# Substitutions in a minibinder against a bacterial DUF4326 protein

The target is a bacterial DUF4326 domain-containing protein. The surface the binder covers combines a helical patch rich in aromatic and aliphatic side chains with neighbouring loops and short strands that carry several charged groups. The binder is a helical chain of 75 residues. All structures and binding outcomes here are predictions from modelled interfaces, not measurements.

Target sequence: MPERVQLSREKGWRMPANTVKVDRTNKRLGNPYNVGSVDPVTGRTITPELAVTLFKFLWAQTAFRPVFAPLLAEIRGKNLACWCKRGEPCHADVLLELANAEPDA

Starting binder sequence: SKKDERLVKKLIKEFKKIFEKLKKEGEKLASSHKDLLKELMKNKVYKMIEKIFKELGFNDEKIFAIYMWLKFVFQ

Predicted starting complex, target first:
Amino acid sequence: MPERVQLSREKGWRMPANTVKVDRTNKRLGNPYNVGSVDPVTGRTITPELAVTLFKFLWAQTAFRPVFAPLLAEIRGKNLACWCKRGEPCHADVLLELANAEPDA
Amino acid sequence: SKKDERLVKKLIKEFKKIFEKLKKEGEKLASSHKDLLKELMKNKVYKMIEKIFKELGFNDEKIFAIYMWLKFVFQ
Repeated sequence: MPERVQLSREKGWRMPANTVKVDRTNKRLGNPYNVGSVDPVTGRTITPELAVTLFKFLWAQTAFRPVFAPLLAEIRGKNLACWCKRGEPCHADVLLELANAEPDA
Repeated sequence: SKKDERLVKKLIKEFKKIFEKLKKEGEKLASSHKDLLKELMKNKVYKMIEKIFKELGFNDEKIFAIYMWLKFVFQ
């Protein structure tokens, strides 16, 4: 089963085979909801839980399905690497669930 | 719905045009006002997104999510 992988800066660490990096350098699959940031327009501060909740809301919207479906197909069956610590909420978990779930109608 | 999907595609296309225009204008502007214009641009775009998606029944949380995603994609 595809799984979440934690990126590391330690010397000698290598990303596993069959793995896509989904940190913020990936503008298509990265999490746009930067933890600890405040949007100067809205004044909201983003927690880890809020970042995942917002990501889940966006990617669940049927209206965005034509944009997201091809991206989910590209990552199906692949591990997803991000900087989030093991056990922390992470948008990569949302992507894994969506990409590897059985097709809906 | 398919109606909502078509509307979202149209909005993404228009949003892209707006960002491309503002990037060109930013390249022409003197440095001293660049940060102020960036802030005004962000407010103007957010208000446009808010107006459109409130009429479609989206709450403030979802509108914020859409705005931040579009900003991230097209920055």

Each design is made from the baseline, the best binder so far, and compared with it. Substitutions are always in the binder.

Design 1. The substitutions are F to W at position 64 and F to L at position 72, both in helix 3. The first phenylalanine touches target D39, T42, R44, I46 and L54, and the second target R24, K27, G30 and P32. Predicted affinity decreases sharply, and the baseline stays. No reliable bound arrangement emerges; crowding at 64 or lost ring contact at 72 could be responsible.

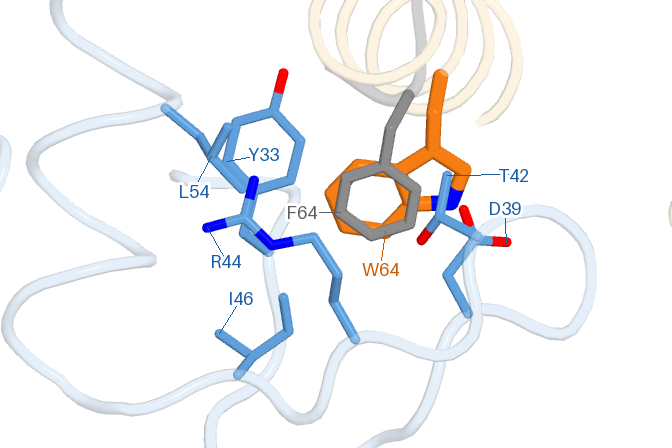
F to W at position 64 near target D39, R44 and L54, with the old side chain gray, the new one orange and target residues blue. These views use one predicted model apiece and draw its polar contacts as dashes; the description keeps to bonds found in a majority of the models.

Design 2. Position 62 in helix 3, which only grazes target Q61, goes from K to E. The design scores above the baseline and replaces it. Glutamate now rests against target F57, and the reversed charge may also suit this site better.

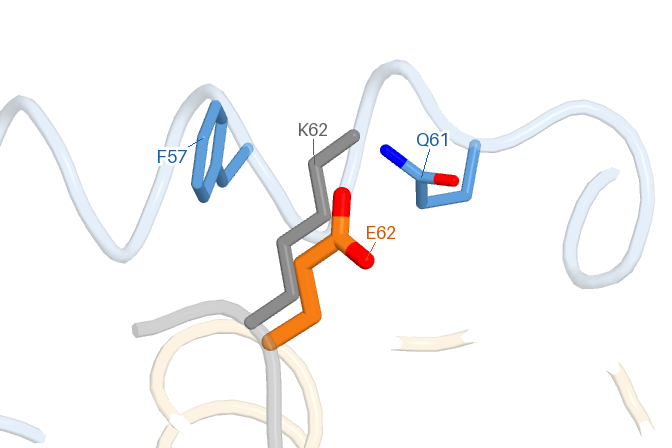
K to E at position 62, with target F57 and Q61.

Design 3. E to D at position 61 shortens a helix 3 side chain lying against target L54 and F57. This is predicted to weaken binding greatly and is dropped. The model cannot place the binder with confidence. Since the charge is unchanged, shorter reach or aspartate's poorer fit to helices may be the cause.

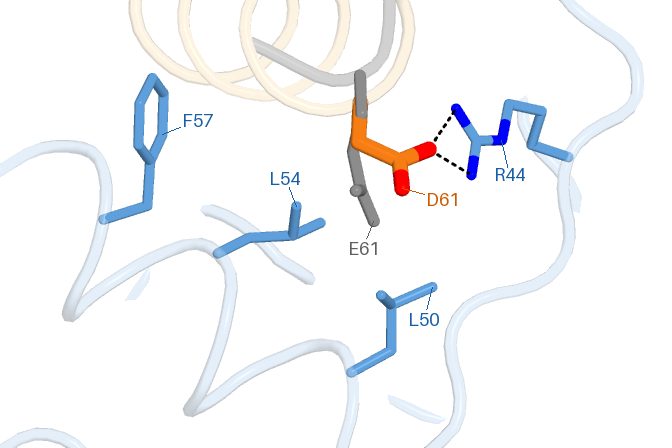
E to D at position 61, with target R44, L54 and F57.

Design 4. F to R at position 64 accompanies A to M at position 65. The phenylalanine touches target D39, I46 and L54; the alanine contacts target Y33 and L54, with a backbone hydrogen bond to Y33. The pair scores far below the baseline and is discarded. Its placement is uncertain, but a charge beside hydrophobic residues or excess bulk at 65 could disrupt the fit.

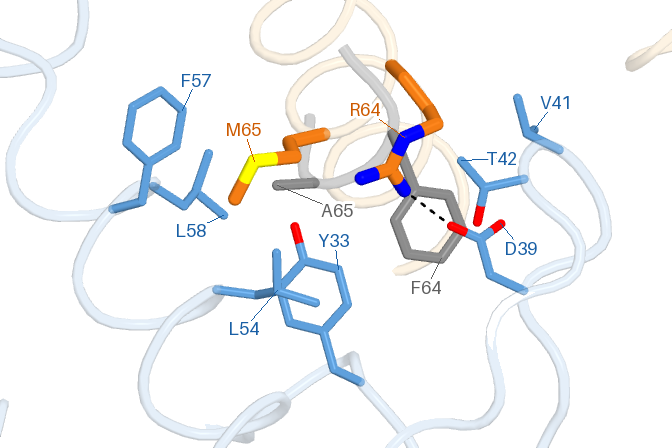
F to R at position 64 and A to M at position 65, with target Y33, D39 and L54.

Design 5. This combines F to I at position 58, a loop residue touching target Q61 and F64, with V to D at position 73, which brushes target K27. It is predicted to bind much more weakly and is set aside. With no dependable complex to inspect, the lost ring and the added charge are both suspects.

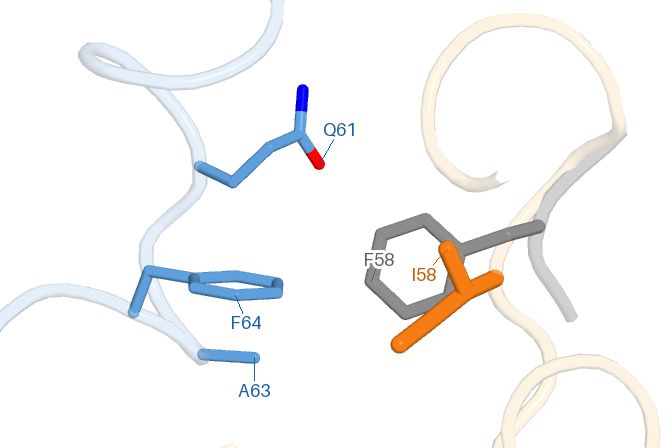
F to I at position 58, laid onto the earlier design's pose, with target Q61, A63 and F64.

Design 6. E to R at position 62 replaces the glutamate against target F57. Predicted affinity decreases steeply, so glutamate stays. No trustworthy pose results, but both lysine and arginine trail glutamate, suggesting that this site disfavours long, positive side chains.

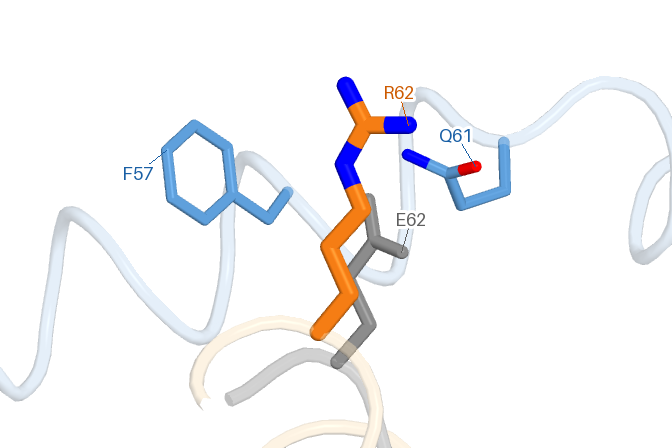
E to R at position 62, with target F57 and Q61.

Design 7. Position 42 in helix 2, without a lasting target contact, changes from K to L. The substitution is predicted to strengthen binding and joins the baseline. Leucine meets target V41, plausibly adding hydrophobic contact, while binder F64 loses touch with target D39.

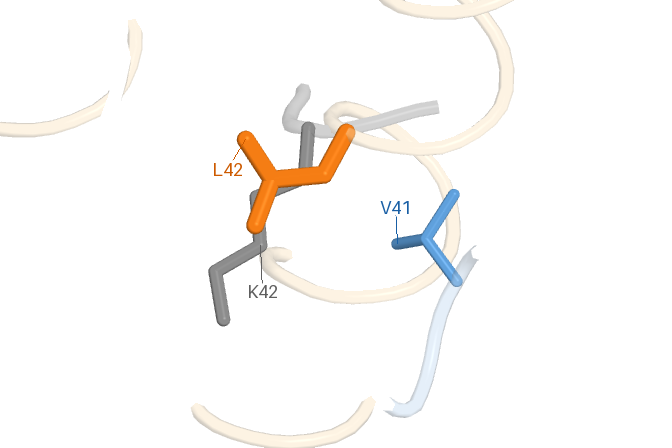
K to L at position 42, with target V41.

Design 8. E to D at position 5, in helix 1 against target A63 and P66, comes with A to T at position 65, against target Y33 and L54. The design scores far below the baseline, which stands. The binder finds no convincing placement. Both new residues favour helices less, and branched threonine may crowd its site.

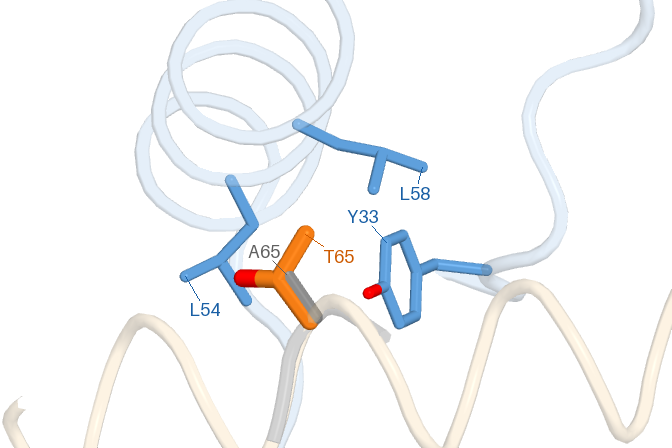
A to T at position 65, with target Y33, L54 and L58.

Design 9. I to V at position 66 trims a helix 3 residue touching target F64. Predicted affinity is essentially unchanged, and isoleucine is retained. Valine makes the same contact, so the extra methyl group appears dispensable.

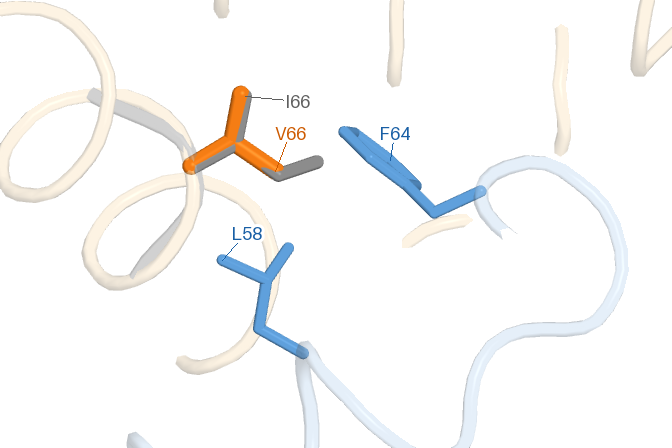
I to V at position 66, with target L58 and F64.

Design 10. F to W at position 53 enlarges a helix 2 ring that also touches target F64. This is predicted to bind more weakly and is not kept. Tryptophan preserves that contact, so the contacts leave the decline unexplained.

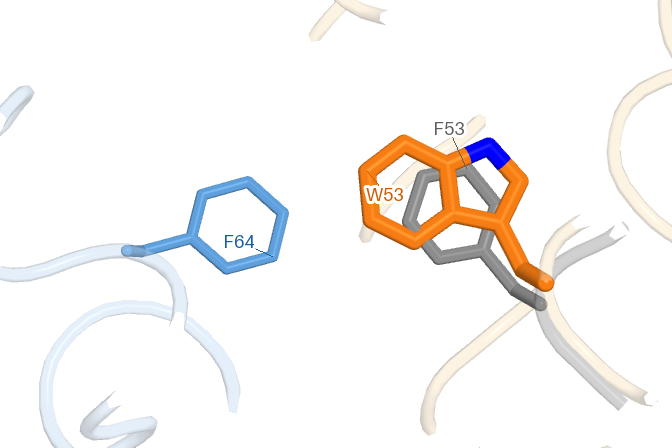
F to W at position 53, with target F64.

Design 11. I to L at position 12, in helix 1 beside target F64, is paired with F to I at position 72, against target R24, K27, G30 and P32. Predicted affinity decreases greatly, leaving the baseline in place. The pose is unreliable. As in design 1, the ring at 72 is gone, hinting that its flat face matters, though neither design isolates it.

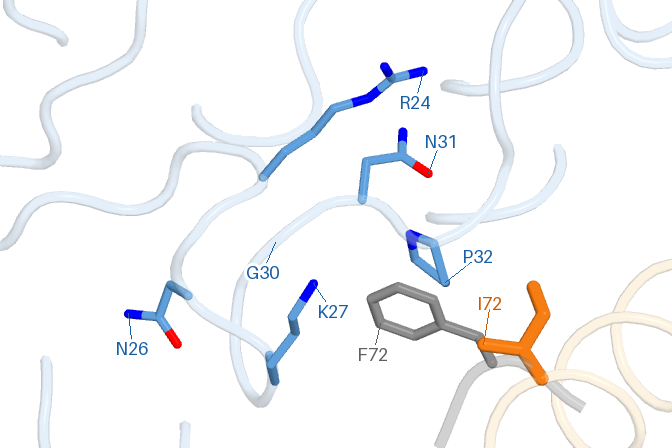
F to I at position 72, with target R24, K27, G30 and P32.

Design 12. Helix 3 receives E to Y at position 61 and Y to I at position 67. The glutamate now forms a salt bridge with target R44, and the tyrosine touches target V41 and T42. The design scores about level with the baseline and is not adopted. Binder Y61 hydrogen-bonds to target D39 and touches target V41, L54 and F57, while binder I67 and Y46 lose steady contact. Gains and losses may cancel.

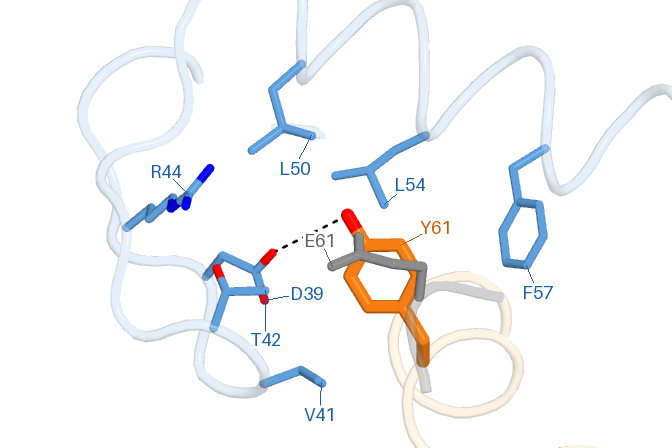
E to Y at position 61, with target D39, V41, R44, L54 and F57.

Design 13. L to P at position 42 replaces the leucine on target V41. This is predicted to weaken binding severely, so leucine remains. The contact disappears, but the original lysine lacked it too, so proline probably also distorts helix 2.

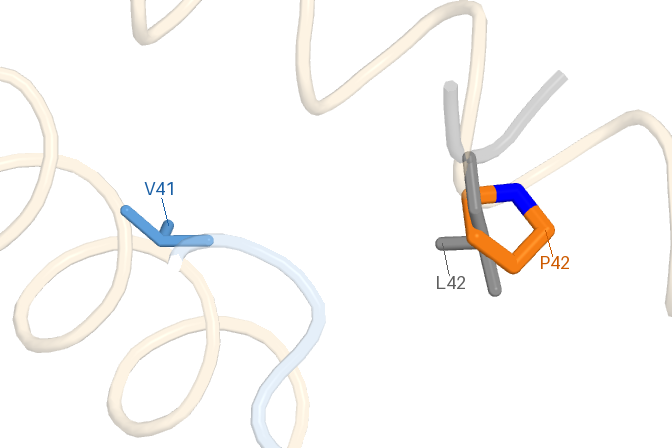
L to P at position 42, with target V41.

Design 14. F to N at position 64 comes with A to P at position 65. The phenylalanine touches target T42, R44, I46 and L54, and the alanine target Y33 and L54. The pair scores below the baseline and is dropped. Asparagine hydrogen-bonds to target D39 and touches V41; proline keeps alanine's contacts and adds target F57. These gains apparently do not offset the lost ring and the contacts shed by binder I12 and Y46.

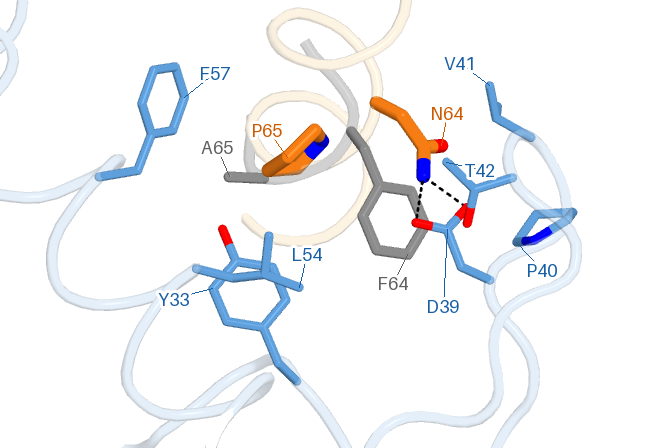
F to N at position 64 and A to P at position 65, with target Y33, D39, V41 and F57.

Design 15. I to Y at position 66, against target F64, accompanies K to N at position 71, a helix 3 lysine salt-bridged to target D39. The design is predicted to bind far more weakly and is discarded. No clear binding mode emerges; the added bulk, the lost charge pair or both could account for this.

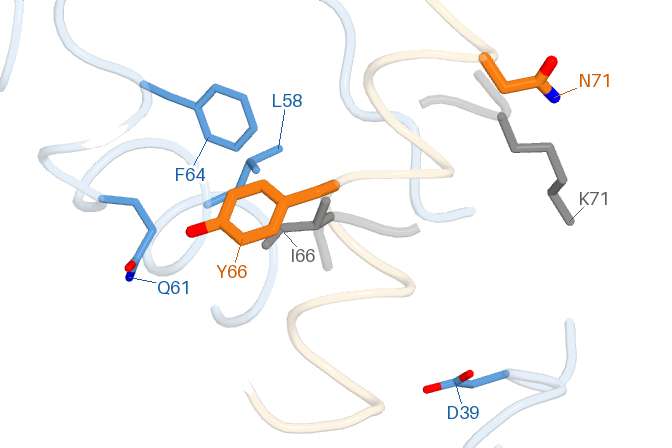
I to Y at position 66 and K to N at position 71, with target D39, L58 and F64.

Design 16. Helix 1 takes E to Q at position 5, against target A63 and P66, and G to L at position 26, which has no regular target contact. Predicted affinity increases, and both carry forward. Glutamine keeps those contacts and hydrogen-bonds to the backbone of target T62, although binder W69 leaves target F64. Leucine stays off the interface but may steady the helix, so either could contribute.

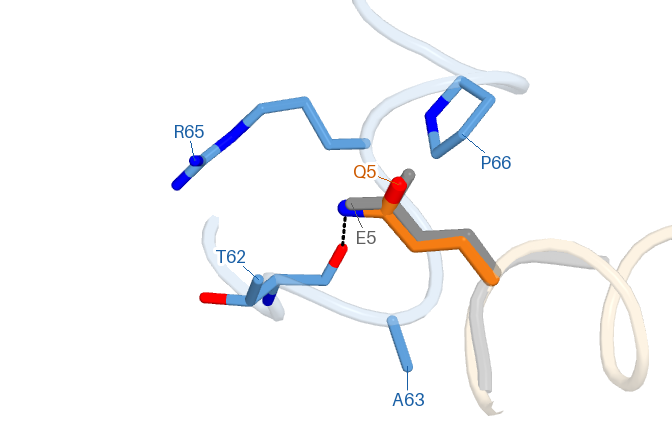
E to Q at position 5, with target T62, A63 and P66.

Design 17. K to L at position 9, in helix 1 and just skimming target P66 and V67, joins I to N at position 52, in helix 2 with no persistent target contact. The pair is predicted to bind more tightly and becomes the baseline. Leucine settles on target P66, while asparagine makes no steady contact. Binder W69 regains target F64, and binder F64 loses target I46. Hydrophobic packing on proline is a plausible cause, though not isolated.

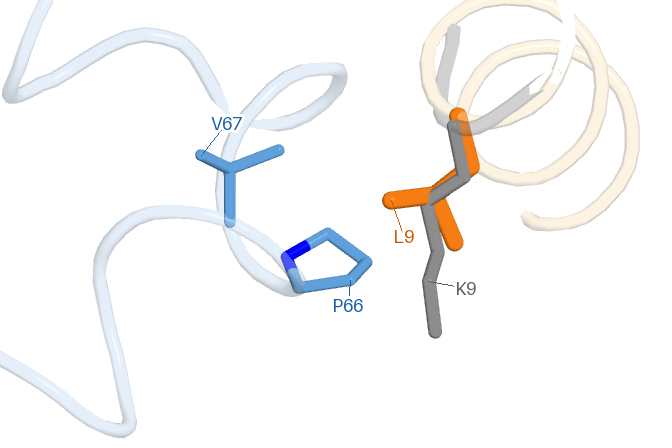
K to L at position 9, with target P66 and V67.

Design 18. Q to L at position 5 and E to A at position 62 replace residues that hydrogen-bond to the target's T62 backbone and Q61, respectively. Predicted affinity decreases sharply, and the baseline holds. Both new residues keep the packing contacts but lose the hydrogen bonds; binder F53 also leaves target F64, and binder F58 leaves target Q61. At least one polar group probably helps seat the binder.

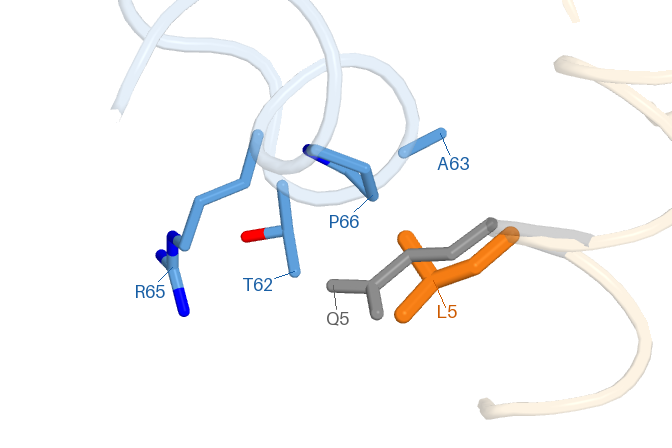
Q to L at position 5, with target T62, A63 and P66.

The best binder is design 17, which scores far above the start and has a confidently modelled interface. It carries Q5, L9, L26, L42, N52 and E62.

Final binder sequence: SKKDQRLVLKLIKEFKKIFEKLKKELEKLASSHKDLLKELMLNKVYKMIEKNFKELGFNDEEIFAIYMWLKFVFQ

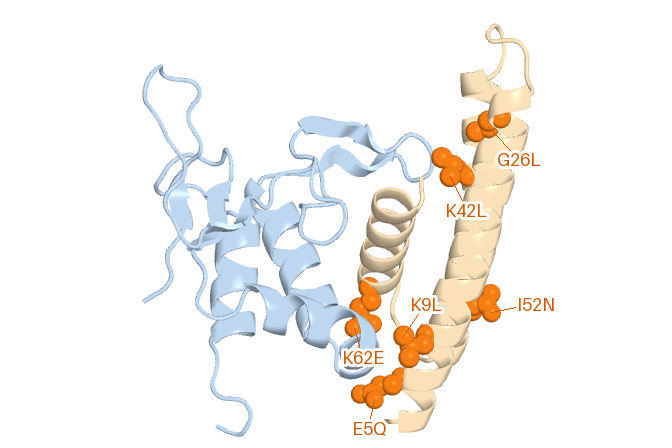
The final complex, with the target pale blue, the binder pale orange and side chains that differ from the start as orange spheres.

The predictions favour a hydrophobic centre built mainly on helix 3. Binder W69, never varied, spans target P32, L58, F64, V67 and F68, while binder V8, I12, F53, F58 and I66 gather around target F64. Phenylalanines at binder positions 64 and 72, with a small alanine at 65 against target Y33, appear preferable, although all were changed only in pairs. Leucine suits position 42 and probably position 9.

Around this centre, the predictions favour polar partners: binder E62 for target Q61, binder Q5 for the target's T62 backbone, and binder K71 for target D39. Position 61 appears to need reach, whether from glutamate pairing with target R44 or from tyrosine alongside isoleucine at 67.

They disfavour positive charge at binder position 62, aspartate at 61, proline at 42 and tryptophan at 53. Paired substitutions also argue against extra bulk at 65 or 66, and against removing the polar groups at 5 and 62 together.